# Fitting a minibinder to a RAMA domain

How does a small protein grip a surface where charged and polar groups lie among small hydrocarbon side chains and tryptophan rings? Any polar group it buries gives up water and needs a new partner, while nonpolar groups need a matching shape. A 64-residue minibinder faces this problem on a RAMA domain-containing protein from Streptomycetaceae. All structures and effects on binding here are computed predictions, not measurements.

Target sequence: MSEHSITVDAEVFARLQREAKPLVDTPNSVLRRLLAMDEVTVQPGALAKLIASGLLQPGQRLTWRRRNLGQEHRAHITAEGSLRLDDGRICTSPSGACEAATGAKANGWDAWHTDDGTSLSTLRGRA

Starting binder: GPPFSDDDDDMTAEEIVRSARDVAIELGLPPTKANVREIAKSIAKLQKNPEEAKKAVEEVVAAM

Co-folded model of the target and the binder:
């Protein structure tokens, strides 16, 4: 395993110390983060445009009530526009979230509603 | 507002087949007759009478 050393001036060193989390970071881990070397490109979720338009917000709750079956499912919008289910699974689309929640397919744009009862399909029509 | 009865959530076979096409497109699947049929059968599981819904869906798809 190849290791390298570099000499940095006091200003650079102070910046690395400022960015470091004590007992978590090494100088190398700070540098990798600052240089975006471990950055994973996150695919935008289907709701990303609605967040950008201000019609939805990260962390907002969505509910799917299955009144014919007496069931209710919940999800929360991620910063990327995906849906996080209560069990922690992250789904990039509203219909994918329906299938994850029930094991069966459904149109998630019609199924998921905000707390005021507005469907995602209605919000999409406003964007 | 909230639905007023359980029957408000049930879909007709034609609604199920149209919804299946939209689901296919959302999921990045070609909306072929075969894909629409399988998705529609899956949606039918969520109806109040799943076996009745499945039979009706099969008839609608067969007419496509």
């Amino acid at each position: 395993m190849s290791e390298h050393s570099i000499t940095v001036d006091a200003e650079v060193f102070a910046r690395l110390q400022r960015e470091a989390k004590p007992l978590v970071d090494t100088p190398n881990s700070v540098l990798r983060r600052l240089l975006a070397m471990d950055e994973v490109t996150v695919q935008p979720g289907a709701l990303a445009k609605l967040i950008a338009s201000g019609l939805l917000q990260p962390g907002q709750r969505l509910t799917w009530r299955r009144r014919n079956l007496g069931q209710e499912h919940r999800a929360h919008i991620t910063a990327e526009g995906s849906l996080r289910l209560d069990d922690g699974r992250i789904c990039t689309s509203p219909s994918g979230a329906c299938e994850a929640a029930t094991g069966a397919k459904a149109n998630g744009w019609d199924a998921w509603h905000t707390d005021d009862g507005t469907s995602l399909s209605t919000l999409r029509g406003r964007a | 507002g909230p639905p007023f009865s359980d029957d408000d959530d049930d879909m007709t076979a034609e609604e199920i087949v149209r919804s299946a096409r939209d689901v296919a497109i959302e999921l990045g699947l070609p909306p072929t007759k075969a894909n629409v049929r399988e998705i529609a059968k899956s949606i039918a599981k969520l109806q109040k009478n799943p076996e009745e819904a499945k039979k009706a869906v099969e008839e609608v798809v067969a007419a496509m």

Residues belong to the binder unless marked as the target's.

## The two helices

Problem: Is Ser42Asn, in helix 2, an improvement or a regression from the starting design?

Solution: A large predicted regression. Ser42 hydrogen-bonds to the backbone of target Lys105. Asparagine rests against target Ala104 and Lys105 without that bond, perhaps because it is too long to align with the backbone.

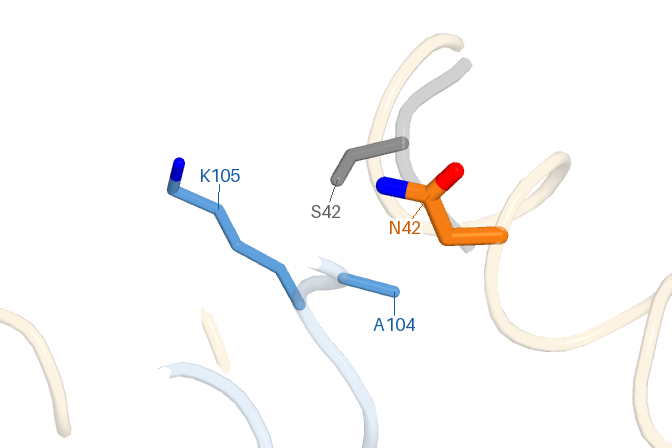
Ser42Asn beside target Ala104 and Lys105, with the old side chain gray, the new one orange and target residues blue. Each close-up shows one of several predicted models, with close polar atoms joined by dashes; the text follows the consensus of the predictions, so the two can differ.

Problem: What do Pro3Glu in the N-terminal loop and Glu26Leu in helix 1 do to target engagement?

Solution: Engagement is predicted to be far weaker, with no reliable bound arrangement. Pro3 has no lasting contact, whereas Glu26 hydrogen-bonds to target Ser93, Ser95 and Trp109. Leucine's side chain cannot, making it the likelier cause.

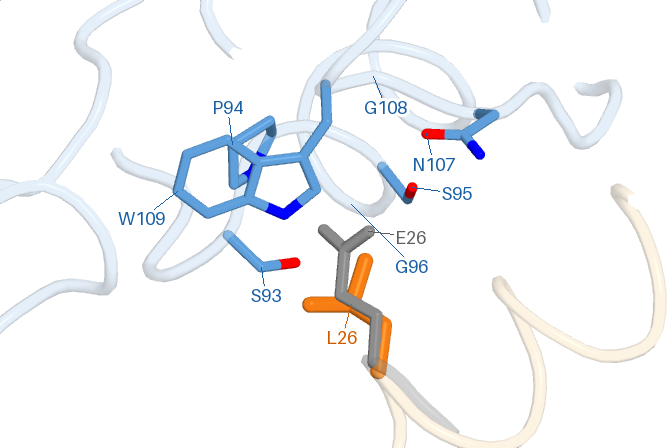
Glu26Leu overlaid on the earlier pose, near target Ser93, Ser95 and Trp109.

Problem: Suppose Pro3Gly and Glu26Asp are introduced. What happens to binding?

Solution: Predicted binding stays about the same, and the starting design is kept. The shorter acid retains hydrogen bonds to target Ser95 and Trp109 but misses target Ser93, while Val23 and Leu27 gain packing. These changes may offset each other.

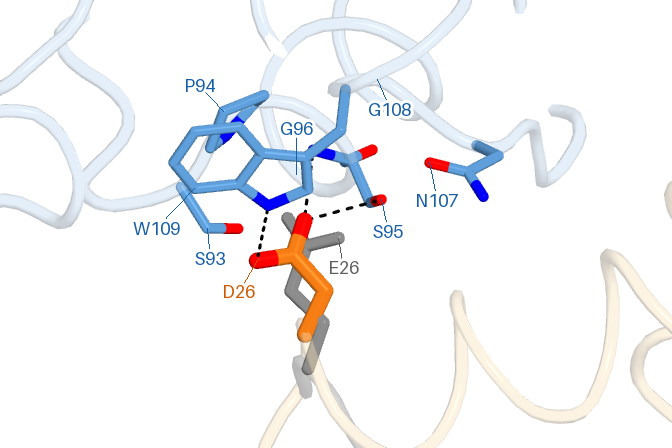
Glu26Asp near target Ser93, Ser95 and Trp109.

## The acidic loop and helix 1

Problem: Does Asp8Pro, in the loop, make this a weaker binder?

Solution: No, a stronger one is predicted, and it becomes the best design so far. Asp8 has no stable partner, but proline lies against target Trp64, Ala106 and Ala111. Asp7 and Asp9 gain salt bridges to target Arg67 and Arg66, respectively. The ring plausibly adds nonpolar contact while stiffening the loop.

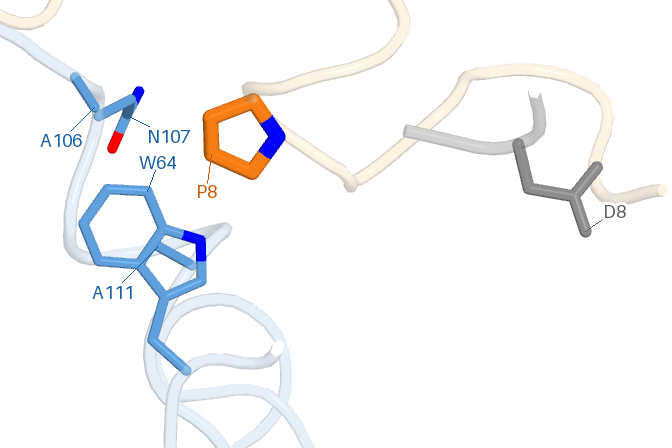
Asp8Pro near target Trp64, Ala106 and Ala111, with the old binder overlaid on the new pose.

Problem: Would Asp6Ser in the loop, together with Glu26Asp, raise or lower binding?

Solution: The pair is expected to raise it, and both carry forward. Position 6 eases away from target Asp110, possibly relieving repulsion between acids, and Pro8 now packs there. Asp26 keeps the bonds to target Ser95 and Trp109 and adds packing against that tryptophan. Neither substitution can be credited alone.

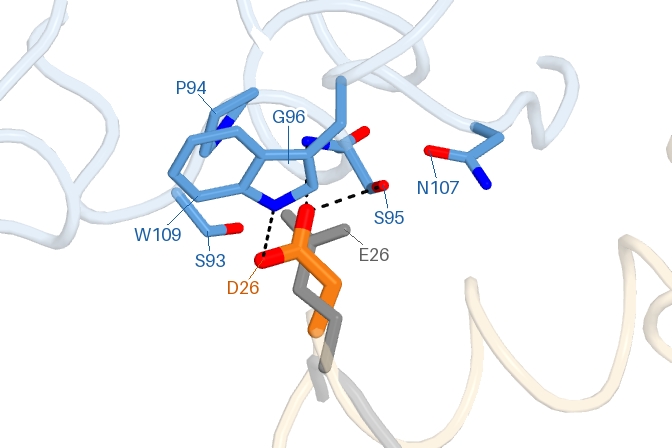
Glu26Asp beside target Ser95, Asn107 and Trp109.

## Around the end of helix 2

Problem: How does a design with Lys45Ile in helix 2 and Lys48Ser just beyond it compare with the best design so far?

Solution: Its modelled binding is far weaker. Ile45 loses lysine's contact with target Ala104, and Pro8, Asp9 and Val23 each lose some packing. A new hydrogen bond from Ser48 to target Asn68 apparently does not compensate.

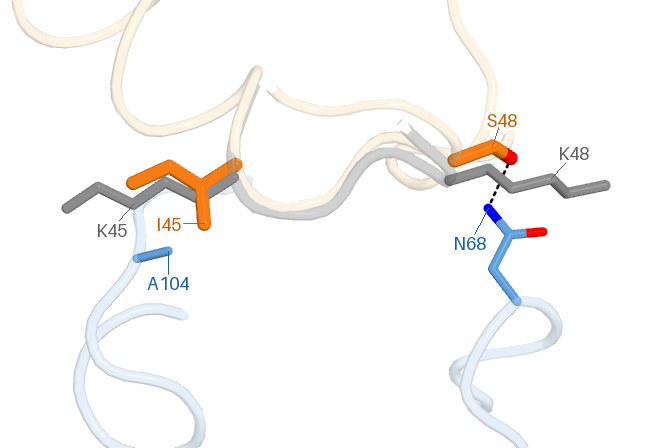
Lys48Ser and Lys45Ile with target Asn68 and Ala104.

Problem: Is Asp26Arg, paired with Leu46His in helix 2, an improvement or a regression?

Solution: A large predicted regression, leaving the binder's placement uncertain. Arginine puts a long cation where a small acid accepts hydrogen bonds. Histidine puts a polar ring where leucine meets target Trp64, Ala104 and Ala106. Either could be responsible.

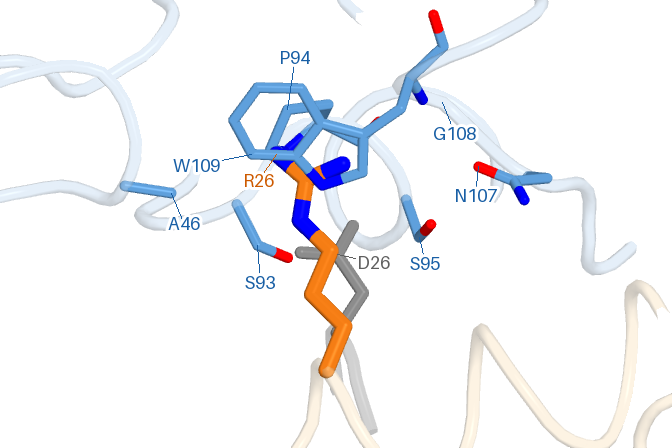
Asp26Arg overlaid on the earlier pose, near target Ser95 and Trp109.

Problem: What follows for target engagement from Pro8Ile and Leu46Glu?

Solution: Weaker engagement is predicted. Ile8 keeps proline's contacts with target Asp110 and Ala111. Glu46 gains a salt bridge to target Arg66 as Asp9 loses its own, and gives up packing against target Trp64 and Ala106. The design may thus sacrifice nonpolar contact merely to move a charge pair.

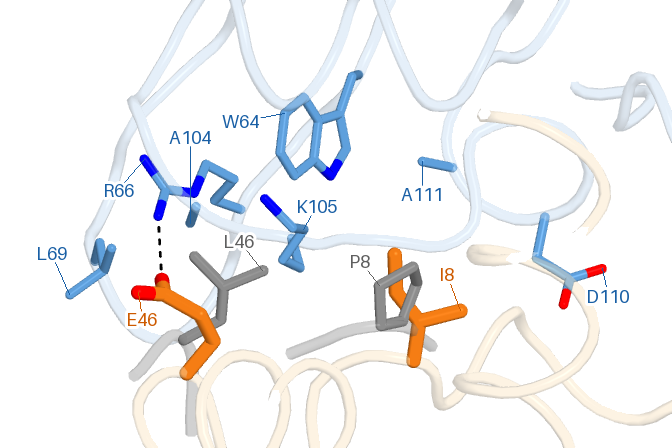
Leu46Glu and Pro8Ile among target Trp64, Arg66, Ala104, Asp110 and Ala111.

Problem: With Asp22Met in helix 1 and Leu46Met, what happens to binding?

Solution: Computed binding falls sharply. Position 22 stays at the margin, while Met46 holds target Ala104 but loses target Trp64 and Ala106. Leucine's branched shape may matter, though this pair does not isolate it.

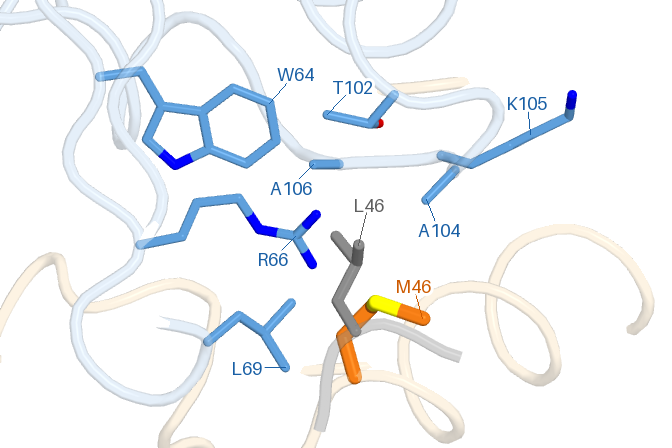
Leu46Met near target Trp64, Ala104 and Ala106.

Problem: Does Lys48Tyr make this a weaker binder?

Solution: Yes, far weaker in the prediction. Lysine only grazes target Asn68, and tyrosine gains a hydrogen bond to target Arg67. However, Asp9 loses its salt bridge to target Arg66 and Pro8 leaves target Ala111, suggesting that the ring disturbs the acidic loop.

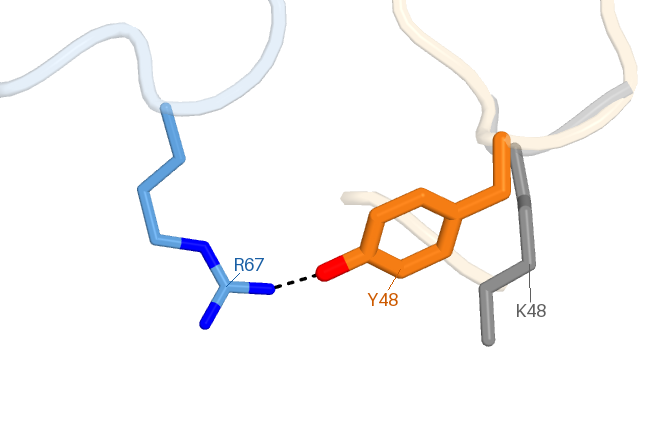
Lys48Tyr beside target Arg67, with the old binder overlaid on the new pose.

## The loop and helices together

Problem: Would Asp7Gln in the loop and Ile43Asn in helix 2 raise or lower binding?

Solution: They are expected to raise it, and both join the best design so far. Ile43 leans on target Lys105, whereas Asn43 hydrogen-bonds to its backbone. Gln7 only brushes target Arg65, and the loop's salt bridges to target Arg66 and Arg67 disappear. New bonds to the target's backbone, including one from Asp9 to target Asn68, may outweigh those losses.

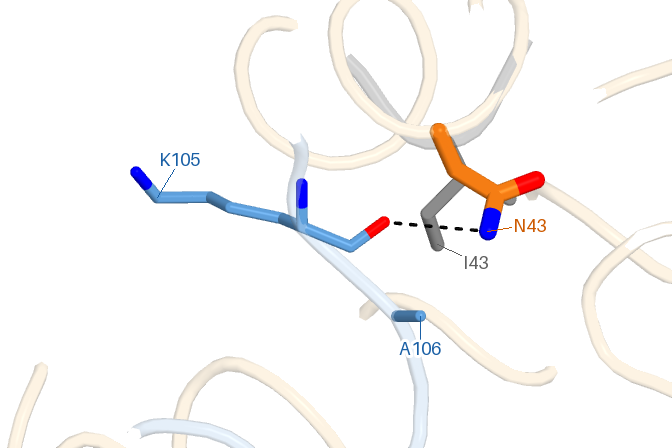
Ile43Asn beside target Lys105 and Ala106.

Problem: How does a design carrying Ser6Tyr and Asp26Trp bind by comparison?

Solution: Far more weakly, by prediction, and no dependable complex emerges. Ser6 has little contact to lose. Tryptophan replaces the compact acid bonded to target Ser95 and Trp109 and may not fit, although tyrosine could also contribute.

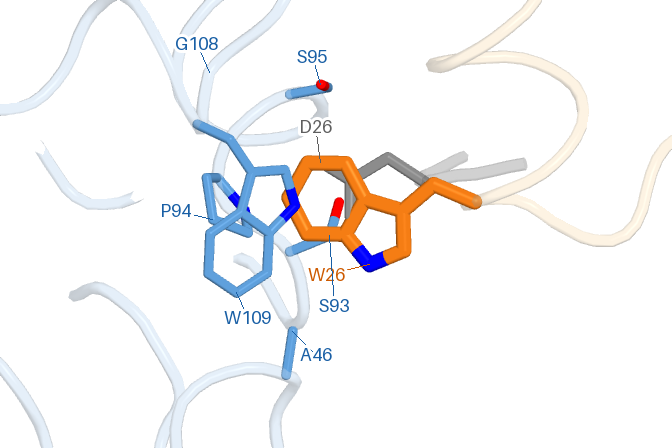
Asp26Trp overlaid on the earlier pose, near target Ser93, Ser95 and Trp109.

Problem: How do Asp9Glu in the loop and Ile39Leu in helix 2 affect engagement?

Solution: Modelled engagement is far weaker, and the binder shifts. Leu39 preserves packing against target Lys105, but Glu9 loses aspartate's hydrogen bonds to the backbone of target Arg67 and Asn68. With charge unchanged, side-chain length is a plausible cause.

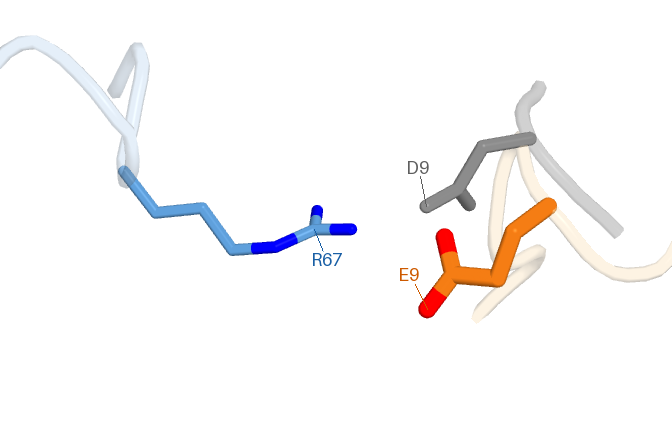
Asp9Glu near target Arg67, with the old binder overlaid on the new pose.

## Along helix 1

Problem: If Asp22Pro is introduced, what happens to binding?

Solution: Predicted binding hardly moves, and the substitution is not kept. Both residues merely skim target Asn107, so little contact is at stake. Proline often disrupts helices, and the contacts do not explain why it is tolerated here.

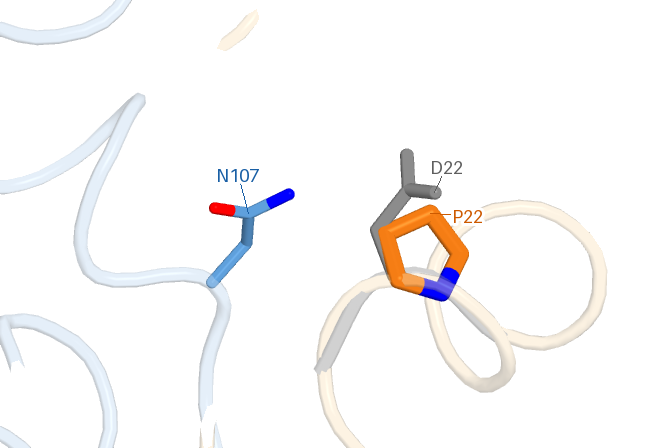
Asp22Pro beside target Asn107.

Problem: Does Val23Arg make this a weaker binder?

Solution: Yes, it is predicted to be much weaker, with no trustworthy placement. Valine sits against target Ala106 and Asn107, where a long, charged side chain probably lacks room.

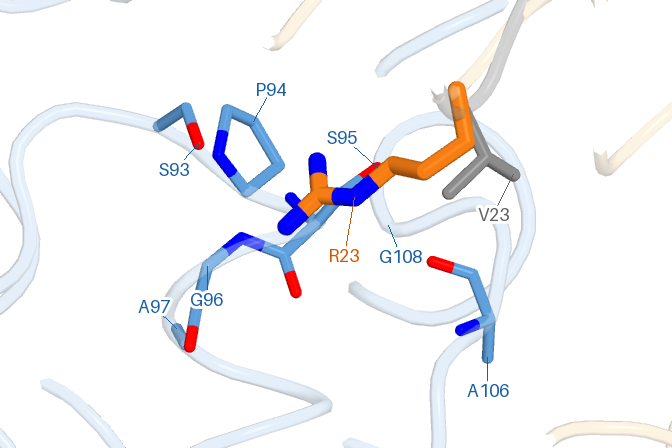
Val23Arg overlaid on the earlier pose, near target Ser95, Gly96 and Ala106.

Problem: Would Ser19His raise or lower binding?

Solution: It is expected to lower it greatly, leaving the bound arrangement unresolved. Serine scarcely reaches target Asn107, so lost contact explains little. The larger ring may crowd the interface.

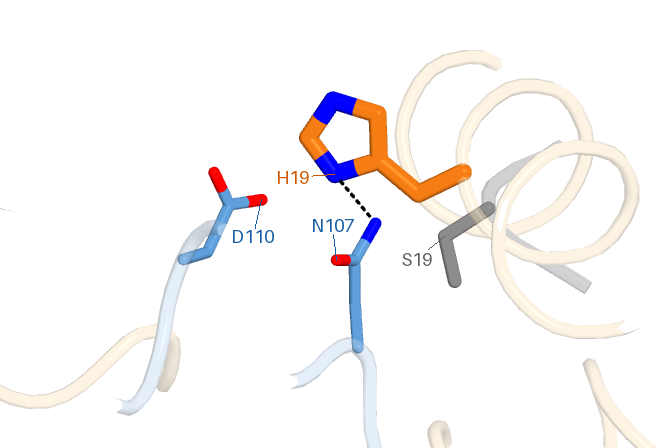
Ser19His near target Asn107 and Asp110.

## The whole interface

The best design overall carries Asp6Ser, Asp7Gln, Asp8Pro, Glu26Asp and Ile43Asn. Its interface is confidently modelled, and its predicted binding is far better than the starting design's.

Final binder: GPPFSSQPDDMTAEEIVRSARDVAIDLGLPPTKANVREIAKSNAKLQKNPEEAKKAVEEVVAAM

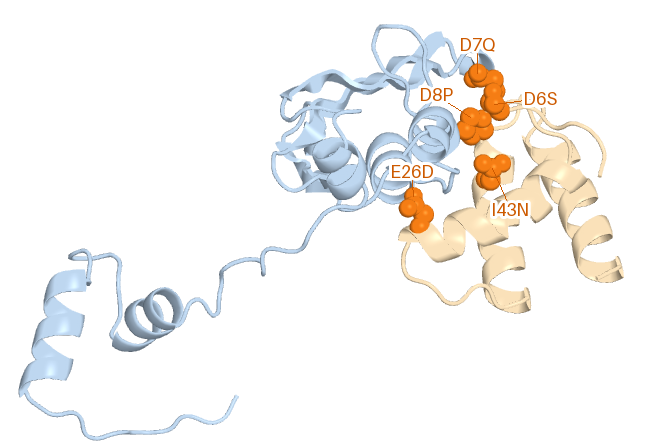
The final complex, with the target pale blue, the binder pale orange and side chains that differ from the start as orange spheres.

The predictions favor short polar side chains that reach the target's backbone. Asp9 bonds to it at target Arg67 and Asn68, and Ser42 and Asn43 at target Lys105. Position 26 suits an acid, aspartate or glutamate, facing target Ser95 and Trp109.

Around these bonds they favor compact nonpolar packing: Pro8 against target Asp110 and Ala111, Val23 against target Ala106 and Asn107, and Leu46 against target Trp64, Thr102 and Ala104. Leu27 and Ile39 both meet target Lys105.

They disfavor the larger residues tried at positions 19, 23 and 42, and tyrosine at 48. Paired substitutions also argue, less directly, against lengthening Asp9, removing the acid at 26, or replacing Lys45 or Leu46. A new hydrogen bond or salt bridge is best weighed against the contacts lost elsewhere.